A tryptophan on a β-strand is the landmark of this site on the propanediol utilization protein PduA, with a helix lying alongside it.

The target sequence is: MGKAYGFFEIPSVTAAVVAVDIMCKTADVQFVTWEKKLGGRLVTIIIRGDVSAVAQAIEAAEQNGIKKPVSTVVIPSPHEEILRIINTSVNKVV

The starting design, a helical minibinder of 84 residues, is: SNPMLENFLEILADLAKEFKEDPNATDKEFQKVVSIAIKRFLESMLNNHPEVSPEELQAMKDMLEGFKTMIPKEVYDEAKKLLQ

Folding the sequences together gives this model.
Amino acid sequence: MGKAYGFFEIPSVTAAVVAVDIMCKTADVQFVTWEKKLGGRLVTIIIRGDVSAVAQAIEAAEQNGIKKPVSTVVIPSPHEEILRIINTSVNKVV
Amino acid sequence: SNPMLENFLEILADLAKEFKEDPNATDKEFQKVVSIAIKRFLESMLNNHPEVSPEELQAMKDMLEGFKTMIPKEVYDEAKKLLQ
Repeated sequence: MGKAYGFFEIPSVTAAVVAVDIMCKTADVQFVTWEKKLGGRLVTIIIRGDVSAVAQAIEAAEQNGIKKPVSTVVIPSPHEEILRIINTSVNKVV
Repeated sequence: SNPMLENFLEILADLAKEFKEDPNATDKEFQKVVSIAIKRFLESMLNNHPEVSPEELQAMKDMLEGFKTMIPKEVYDEAKKLLQ
């Protein structure tokens, strides 16, 4: 029973910072990392915590953020391969 | 070099660019958003790397000192406390 992971993709760096802040203030989640895509036009936020906390955080950022996300995903217990992809993103590797 | 620190610095550069391009943006709004970004970055580093090496900890402290004059004293003091 591992932690759930949330992915929140949004079309602005400023909007991503505001969204992370809402997520972390709303629920007991950890901000894991963010990745910039398309020259900064898309930012993917990754958070983790209990599945209900991750879902609550994502809903709050969708409702109260300054921009609408392009996509969101909650993965309740990601497989080892997904965890490796997340860990690579966190380290930006190496 | 620290790849997570380099990624974070790119995010700060992109924030600055977005604020320069927005005619309605204020320095106060920029300082608020940058302060949030610094706090969340430091929390992410500490949470994702529970065995932070002395070299990594010093790099985080050096980064914070580089932003000292660009952020409110309250934010600097809080961030410095996280690194103790």

Every structure and binding effect here is a prediction, and none comes from experiment.

With Glu18→His and Ala37→Trp in the binder, the predicted verdict is strongly unfavorable. Glu18 hydrogen-bonds to the target's Ser12 and Thr14 and the backbone of Val13 and Thr14, while Ala37 rests against target Val17. The variant cannot be placed reliably; lost bonds or crowding by the indole could be responsible.

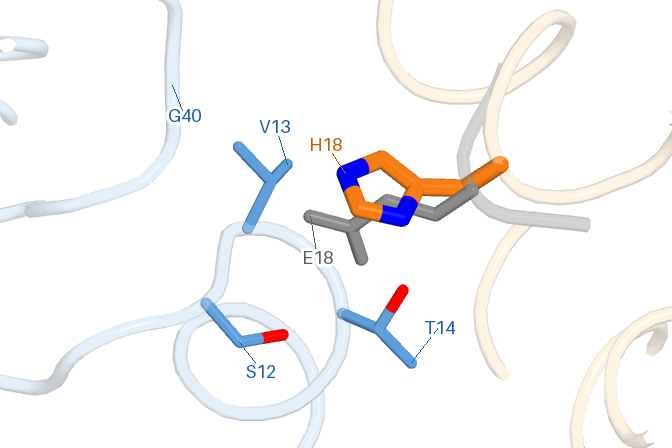
Glu18→His near target Ser12, Val13 and Thr14, with the old side chain gray, the new one orange and target residues blue. Here and below, any dashes link polar atoms that lie close in one sampled model; only those that persist from model to model count as bonds in the text.

The Pro3→Glu, Met4→Leu variant is modelled as an equivalent binder and is not kept. Leu4 trades target Val90 for Asn91, Val93 and Val94, while Glu3 only grazes target Lys92, where proline rested. This end of the first helix seems tolerant.

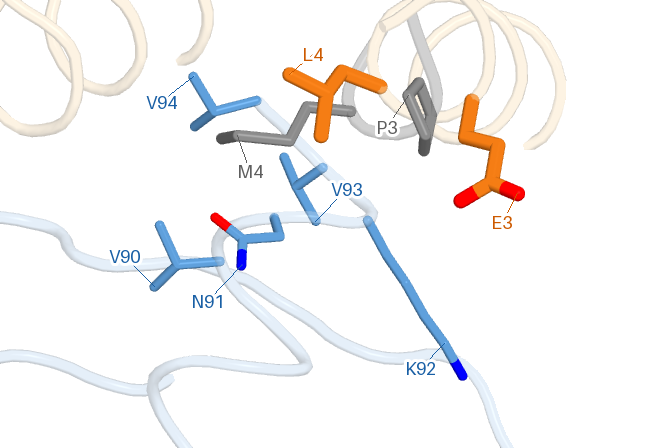
Pro3→Glu and Met4→Leu beside target Val90 through Val94.

Introducing Ile36→Lys and Arg40→Asn is predicted to lower binding, so the starting design remains the current lead. On the binder's second helix, Ile36 covers target Val17 and Asp21, and Arg40 lies across Val20, Cys24 and Phe31 while forming a salt bridge with Asp21. The replacements probably sacrifice packing and charge pairing, though their placement is uncertain.

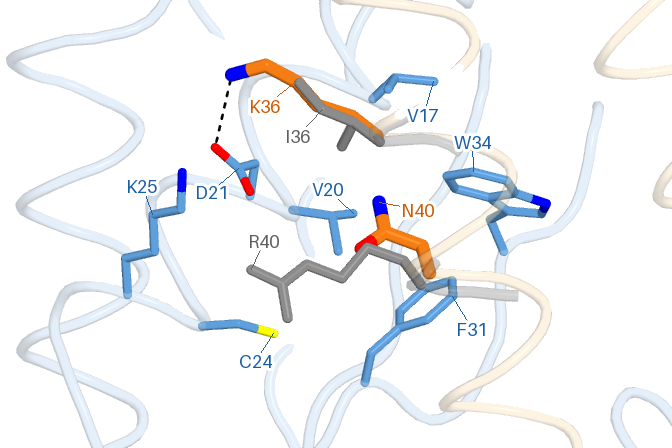
Ile36→Lys and Arg40→Asn with target Val17, Val20, Asp21, Cys24 and Phe31.

For Asn7→Lys, Glu18→Tyr and Phe19→His, the computed verdict is unfavorable. These disturb Asn7's hydrogen bond to the target's Trp34 backbone, the Glu18 network and Phe19's contact with target Thr14. No dependable complex emerges, and the effects cannot be separated.

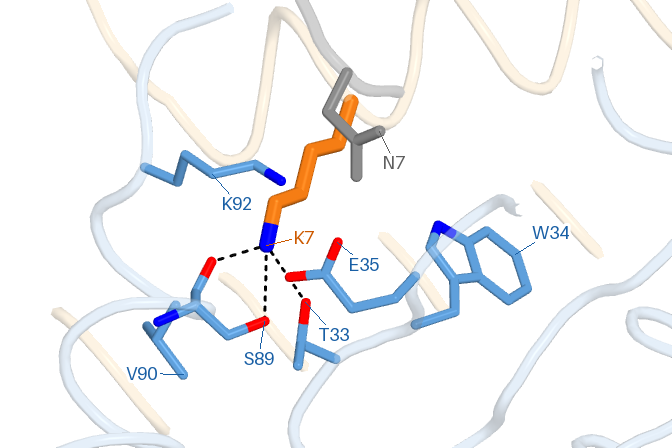
Asn7→Lys near target Thr33, Trp34 and Glu35.

The Lys17→Glu variant is predicted to be an improved binder and becomes the current lead. Lys17 has no lasting target contact, and Glu17 only brushes target Arg41. However, binder Glu18 now leans on that arginine and Glu21 forms a salt bridge with it, suggesting that reversing the nearby charge makes Arg41 more welcome. Binder Glu10 gives up its salt bridge to target Lys36, and Leu15 its contact with target Val17.

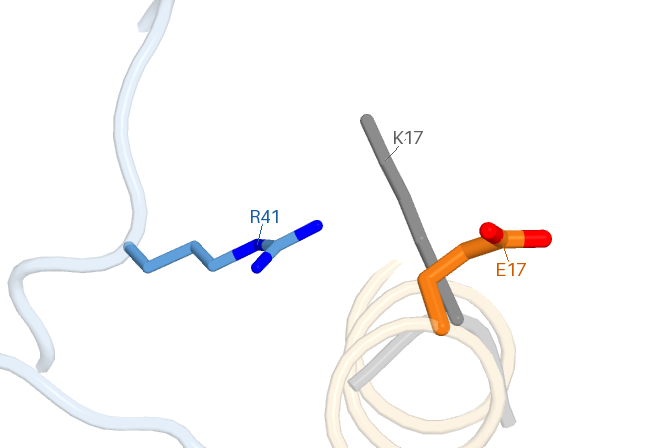
Lys17→Glu beside target Arg41.

Introducing Met4→Glu and Val52→Leu raises predicted binding, and both are carried forward. Glu4 settles against target Val90, which methionine only skimmed, while loop position 52 has no steady target partner before or after. Binder Ser44 loses its bond to the target's Val32 backbone, and His49 its contact with Val90, so the contacts do not readily explain the gain.

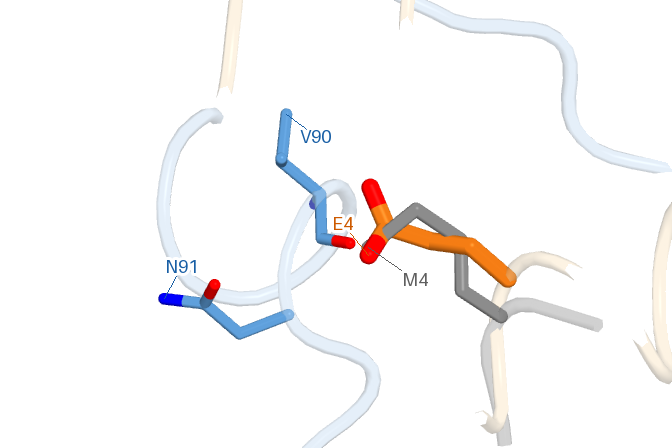
Met4→Glu with target Val90 and Asn91.

For Val33→Leu, the modelled verdict is unfavorable. Val33 fits against target Thr14 and Val17, whereas leucine makes only glancing contact with these and Val18, and binder Phe19 comes off Thr14. The longer side chain apparently fits less well between the helices.

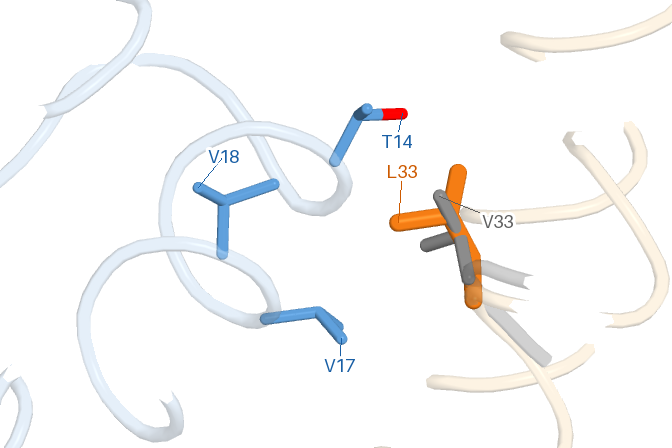
Val33→Leu facing target Thr14, Val17 and Val18.

The Glu18→Lys variant is predicted to be a severely impaired binder, with no trustworthy placement. This substitution isolates Glu18, whose carboxylate sits where the target helix begins, at Val13 and Thr14, close to Arg41. Exposed backbone NH groups at a helix start suit a negative acceptor. Lysine cannot accept those bonds and probably repels the arginine too.

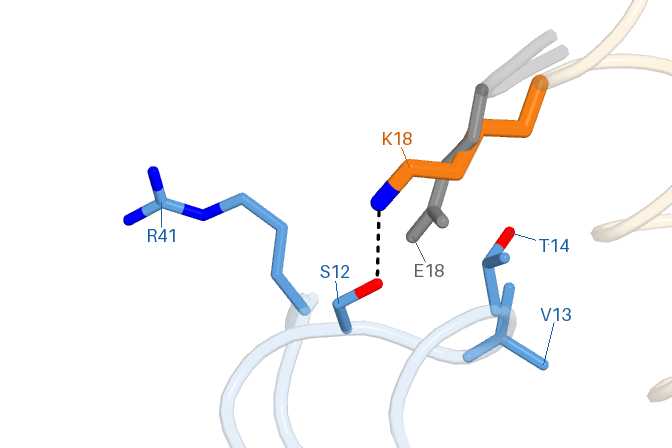
Glu18→Lys with target Ser12, Val13, Thr14 and Arg41.

Introducing Lys32→Arg and Thr69→Ser is expected to raise binding, and both enter the current lead. Neither original residue holds a steady target contact. Arg32 just reaches target Val18, and Ser69, in the third helix, gains no partner, so the reason remains unclear.

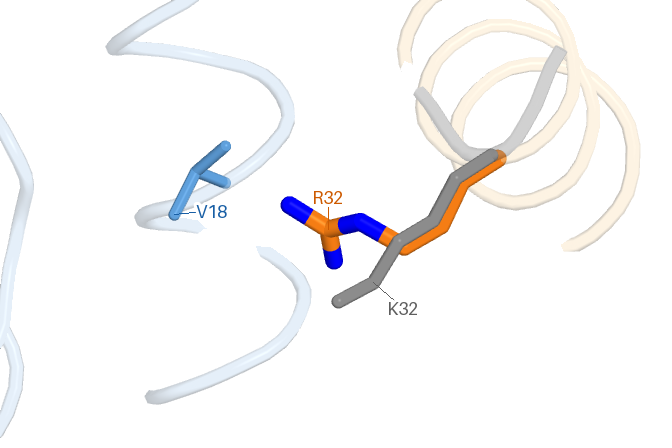
Lys32→Arg near target Val18.

With Ile36→Asn, Ala37→Tyr and Ser44→Leu, the predicted verdict is strongly unfavorable. The original residues form a stretch of the second helix facing target Val17, Asp21 and Phe31. Making one polar and enlarging the others could spoil the fit, but there is no reliable complex to inspect.

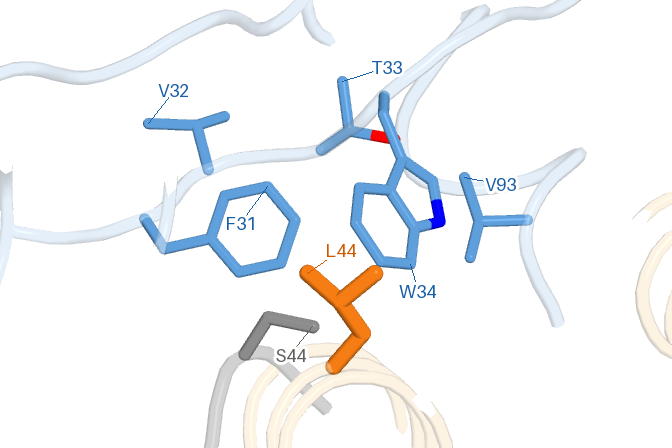
Ser44→Leu beside target Phe31 through Trp34.

The Phe8→Thr variant is computed to be an equivalent binder, leaving the current lead unchanged. Ring packing against target Trp34 gives way to a hydrogen bond. Binder Asn7, Ile11 and Ala37 gain contacts with target Glu35, Val13 and Trp34 respectively, while Asn48 leaves target Val90. The exchange appears roughly even.

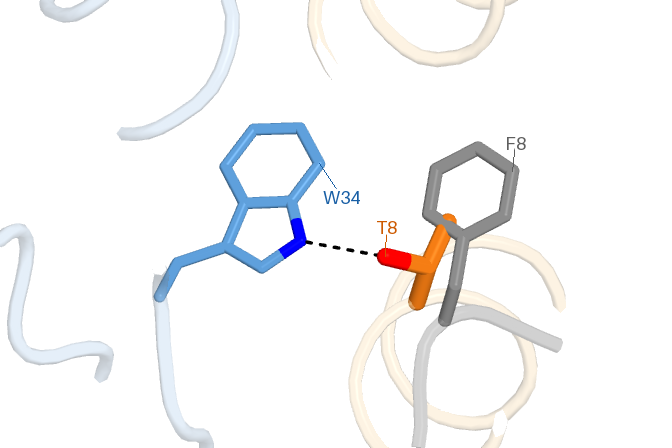
Phe8→Thr beside target Trp34.

Introducing Arg40→Phe sharply lowers predicted binding. The ring still covers target Val20, Cys24 and Phe31, but it meets Asp21 with no charge to offer, and binder Asn48 loses its hydrogen bond to target Arg48. Nonpolar packing here seems a poor substitute for the salt bridge.

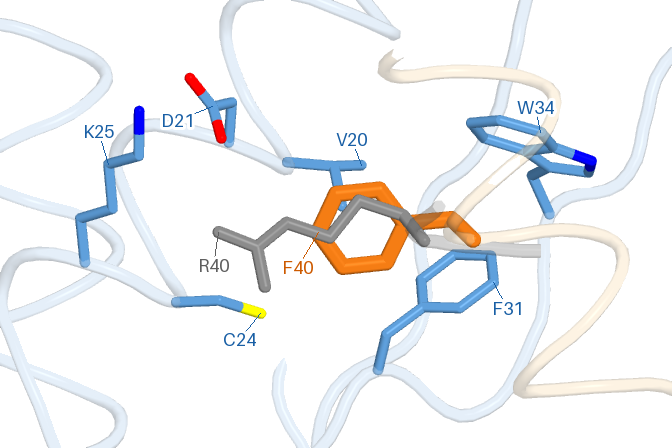
Arg40→Phe among target Val20, Asp21, Cys24 and Phe31.

For Pro3→Met, Glu18→Gln and Val33→Leu, the modelled verdict is strongly unfavorable. Gln18 keeps its bonds to target Thr14 but loses Ser12, Val13 and Arg41, and binder Glu21 loses its salt bridge. Leu33 retains only target Val17, while position 3 shifts from target Lys92 to Val93. This fits a need for charge at position 18, although Leu33 was already harmful alone.

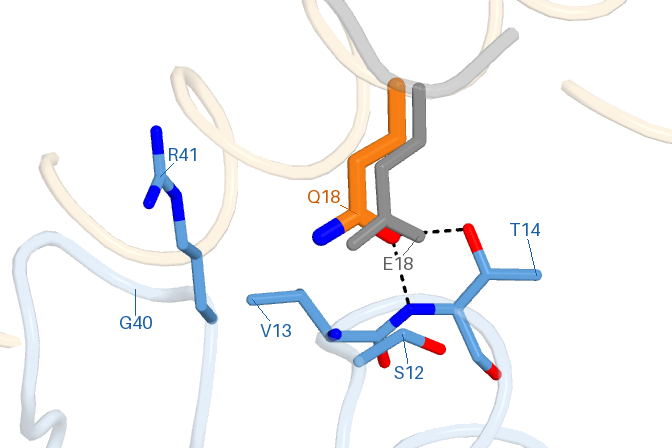
Glu18→Gln with target Ser12, Val13, Thr14 and Arg41.

The Asn2→Ser, Phe8→Thr, Asn47→Glu variant is predicted to be an improved binder and takes over as the current lead. Where Asn47 only grazed target Gln30 and Arg48, the longer glutamate lies against Gln30 and hydrogen-bonds to it. Thr8 again bonds to target Trp34, binder Ser44 gains a bond to the target's Phe31 backbone, and position 2 remains unengaged. Since Thr8 alone was neutral, Glu47 is a plausible contributor, but no design isolates it.

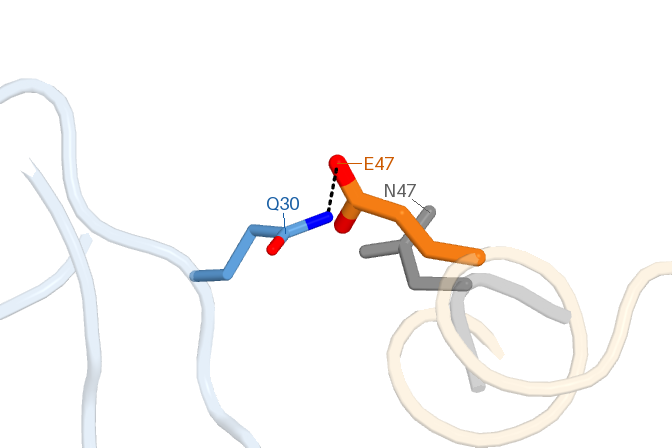
Asn47→Glu beside target Gln30.

Introducing Leu15→Met and Arg40→Leu is expected to lower binding greatly. Leu40 reaches only target Val20, abandoning Cys24, Phe31 and the Asp21 salt bridge. Met15 keeps target Thr14 but loses Val13, and binder Thr8 and Ala37 disengage from Trp34. Losing arginine again looks costly, though methionine may contribute.

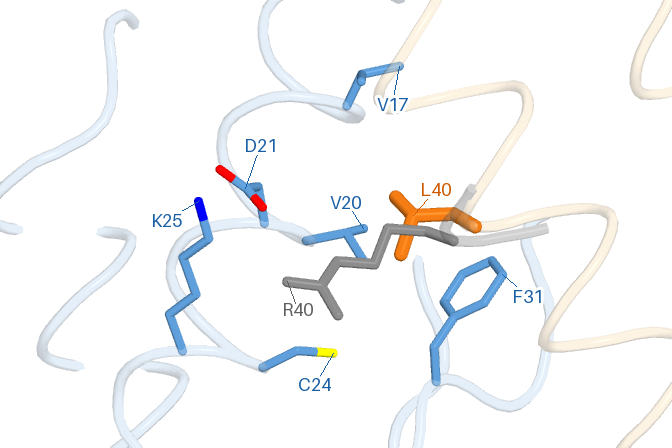
Arg40→Leu with target Val20, Asp21, Cys24 and Phe31.

With Thr8→Trp, Glu17→Tyr and Ala37→Phe, the computed verdict is strongly unfavorable. Trp8 swaps a hydrogen bond for packing against target Phe31 and Trp34, Phe37 keeps Trp34 but loses Val17, and Tyr17, like glutamate, only skims target Arg41. Binder Glu21 and Arg40 lose their salt bridges, although Arg32 picks up target Asp21. The added bulk may shift the helices out of position.

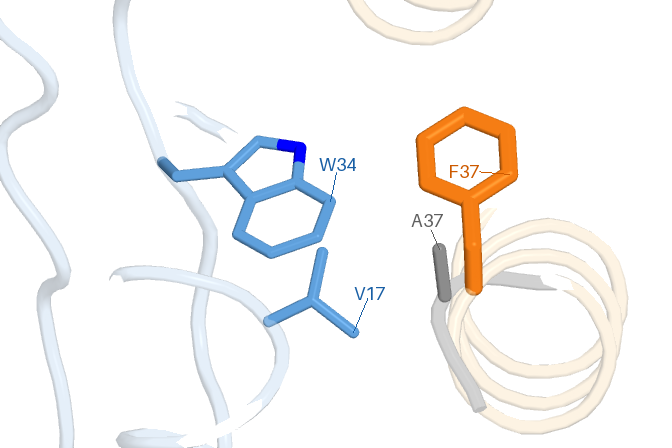
Ala37→Phe with target Val17 and Trp34.

The Leu15→Met, Ser44→Tyr variant is modelled as a severely impaired binder whose position on the target is unresolved. Leu15 normally touches target Val13 and Thr14, and Ser44 bonds to the backbone of target Phe31 and Val32. Tyrosine is probably too large for so close an approach, but Met15 is never tested alone.

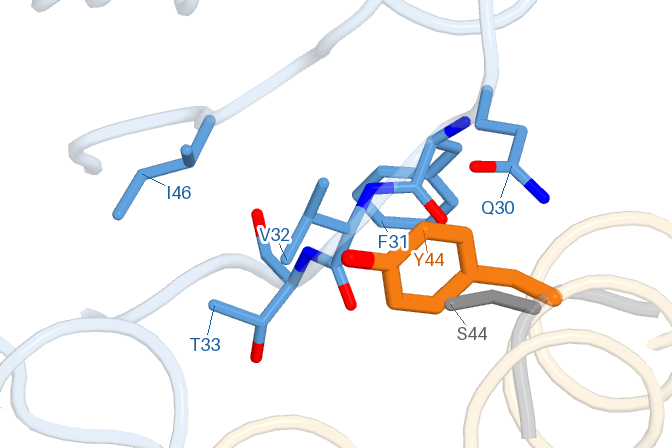
Ser44→Tyr, laid onto the earlier design's pose, near target Gln30, Phe31 and Val32.

Introducing Glu74→Lys leaves predicted binding essentially intact, and the change is not adopted. Neither side chain engages the target from this spot on the fourth helix, which presumably explains why the charge reversal matters little.

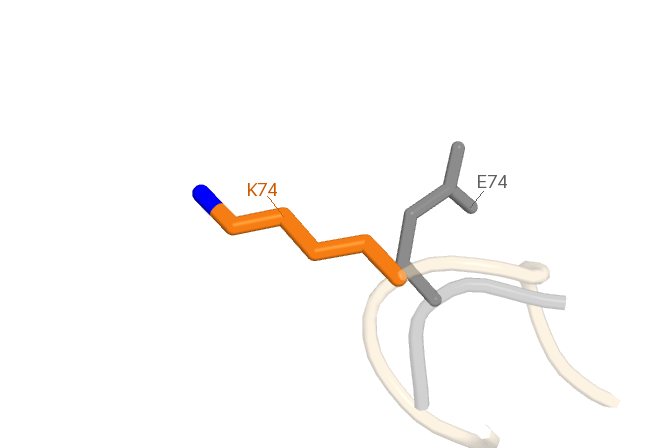
Glu74→Lys, with no target residue close enough to draw.

For Ile11→Phe and Ser44→Val, the predicted verdict is strongly unfavorable. Phe11 keeps isoleucine's contacts with target Val13, Trp34 and Val43 and adds Val17 and Lys36, but binder Asn7 and Thr8 lose their bonds to Trp34. Val44 still touches target Phe31 but has no hydroxyl for the strand backbone. Extra packing apparently fails to repay the lost hydrogen bonds.

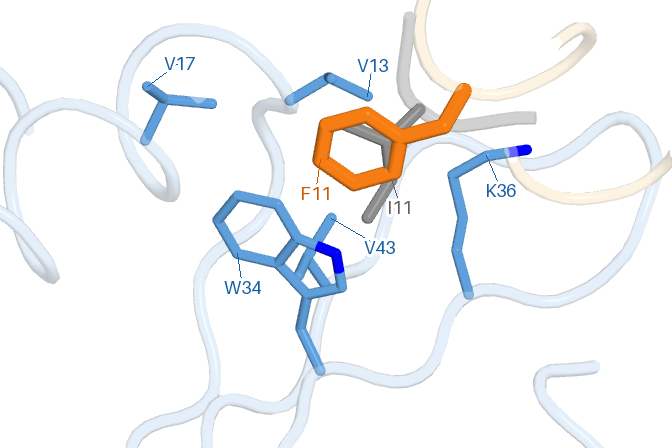
Ile11→Phe among target Val13, Val17, Trp34, Lys36 and Val43.

The best design overall carries Asn2→Ser, Met4→Glu, Phe8→Thr, Lys17→Glu, Lys32→Arg, Asn47→Glu, Val52→Leu and Thr69→Ser. It is predicted to bind far better than the start, with a confidently modelled interface.

Its sequence is: SSPELENTLEILADLAEEFKEDPNATDKEFQRVVSIAIKRFLESMLENHPELSPEELQAMKDMLEGFKSMIPKEVYDEAKKLLQ

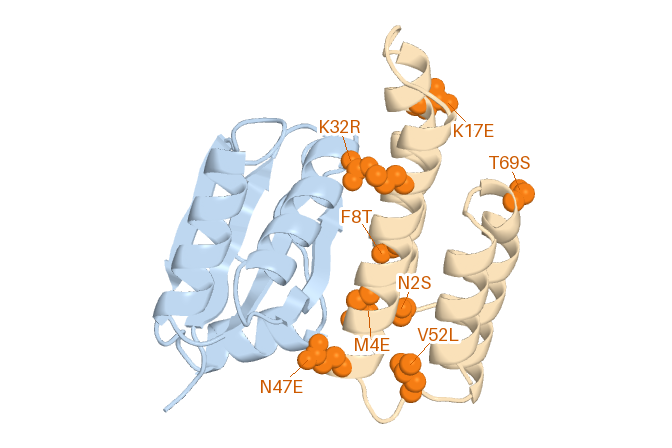
The final complex, with the target pale blue, the binder pale orange and side chains that differ from the start as orange spheres.

Against PduA, the predictions favor two binder helices, each with a charged anchor. Glu18 caps the start of the target helix, and Arg40 pairs with target Asp21 while covering the nonpolar patch beside it. Acidic residues also suit binder positions 14, 17 and 21, near target Lys36 and Arg41.

Along the target strand, the models favor polar binder residues: Asn7 and Thr8 at Trp34 (though Phe8 serves about equally), a small Ser44 and Asn48 at the backbone of Phe31 and Val32, and Glu47 at Gln30. Facing the target helix, they favor keeping the close nonpolar fit of Ile11, Leu15, Phe19, Val33, Ile36 and Ala37. They argue against removing either anchor's charge or lengthening Val33 to leucine, and, on the weaker evidence of combined substitutions, against adding bulk at positions 11, 37 and 44.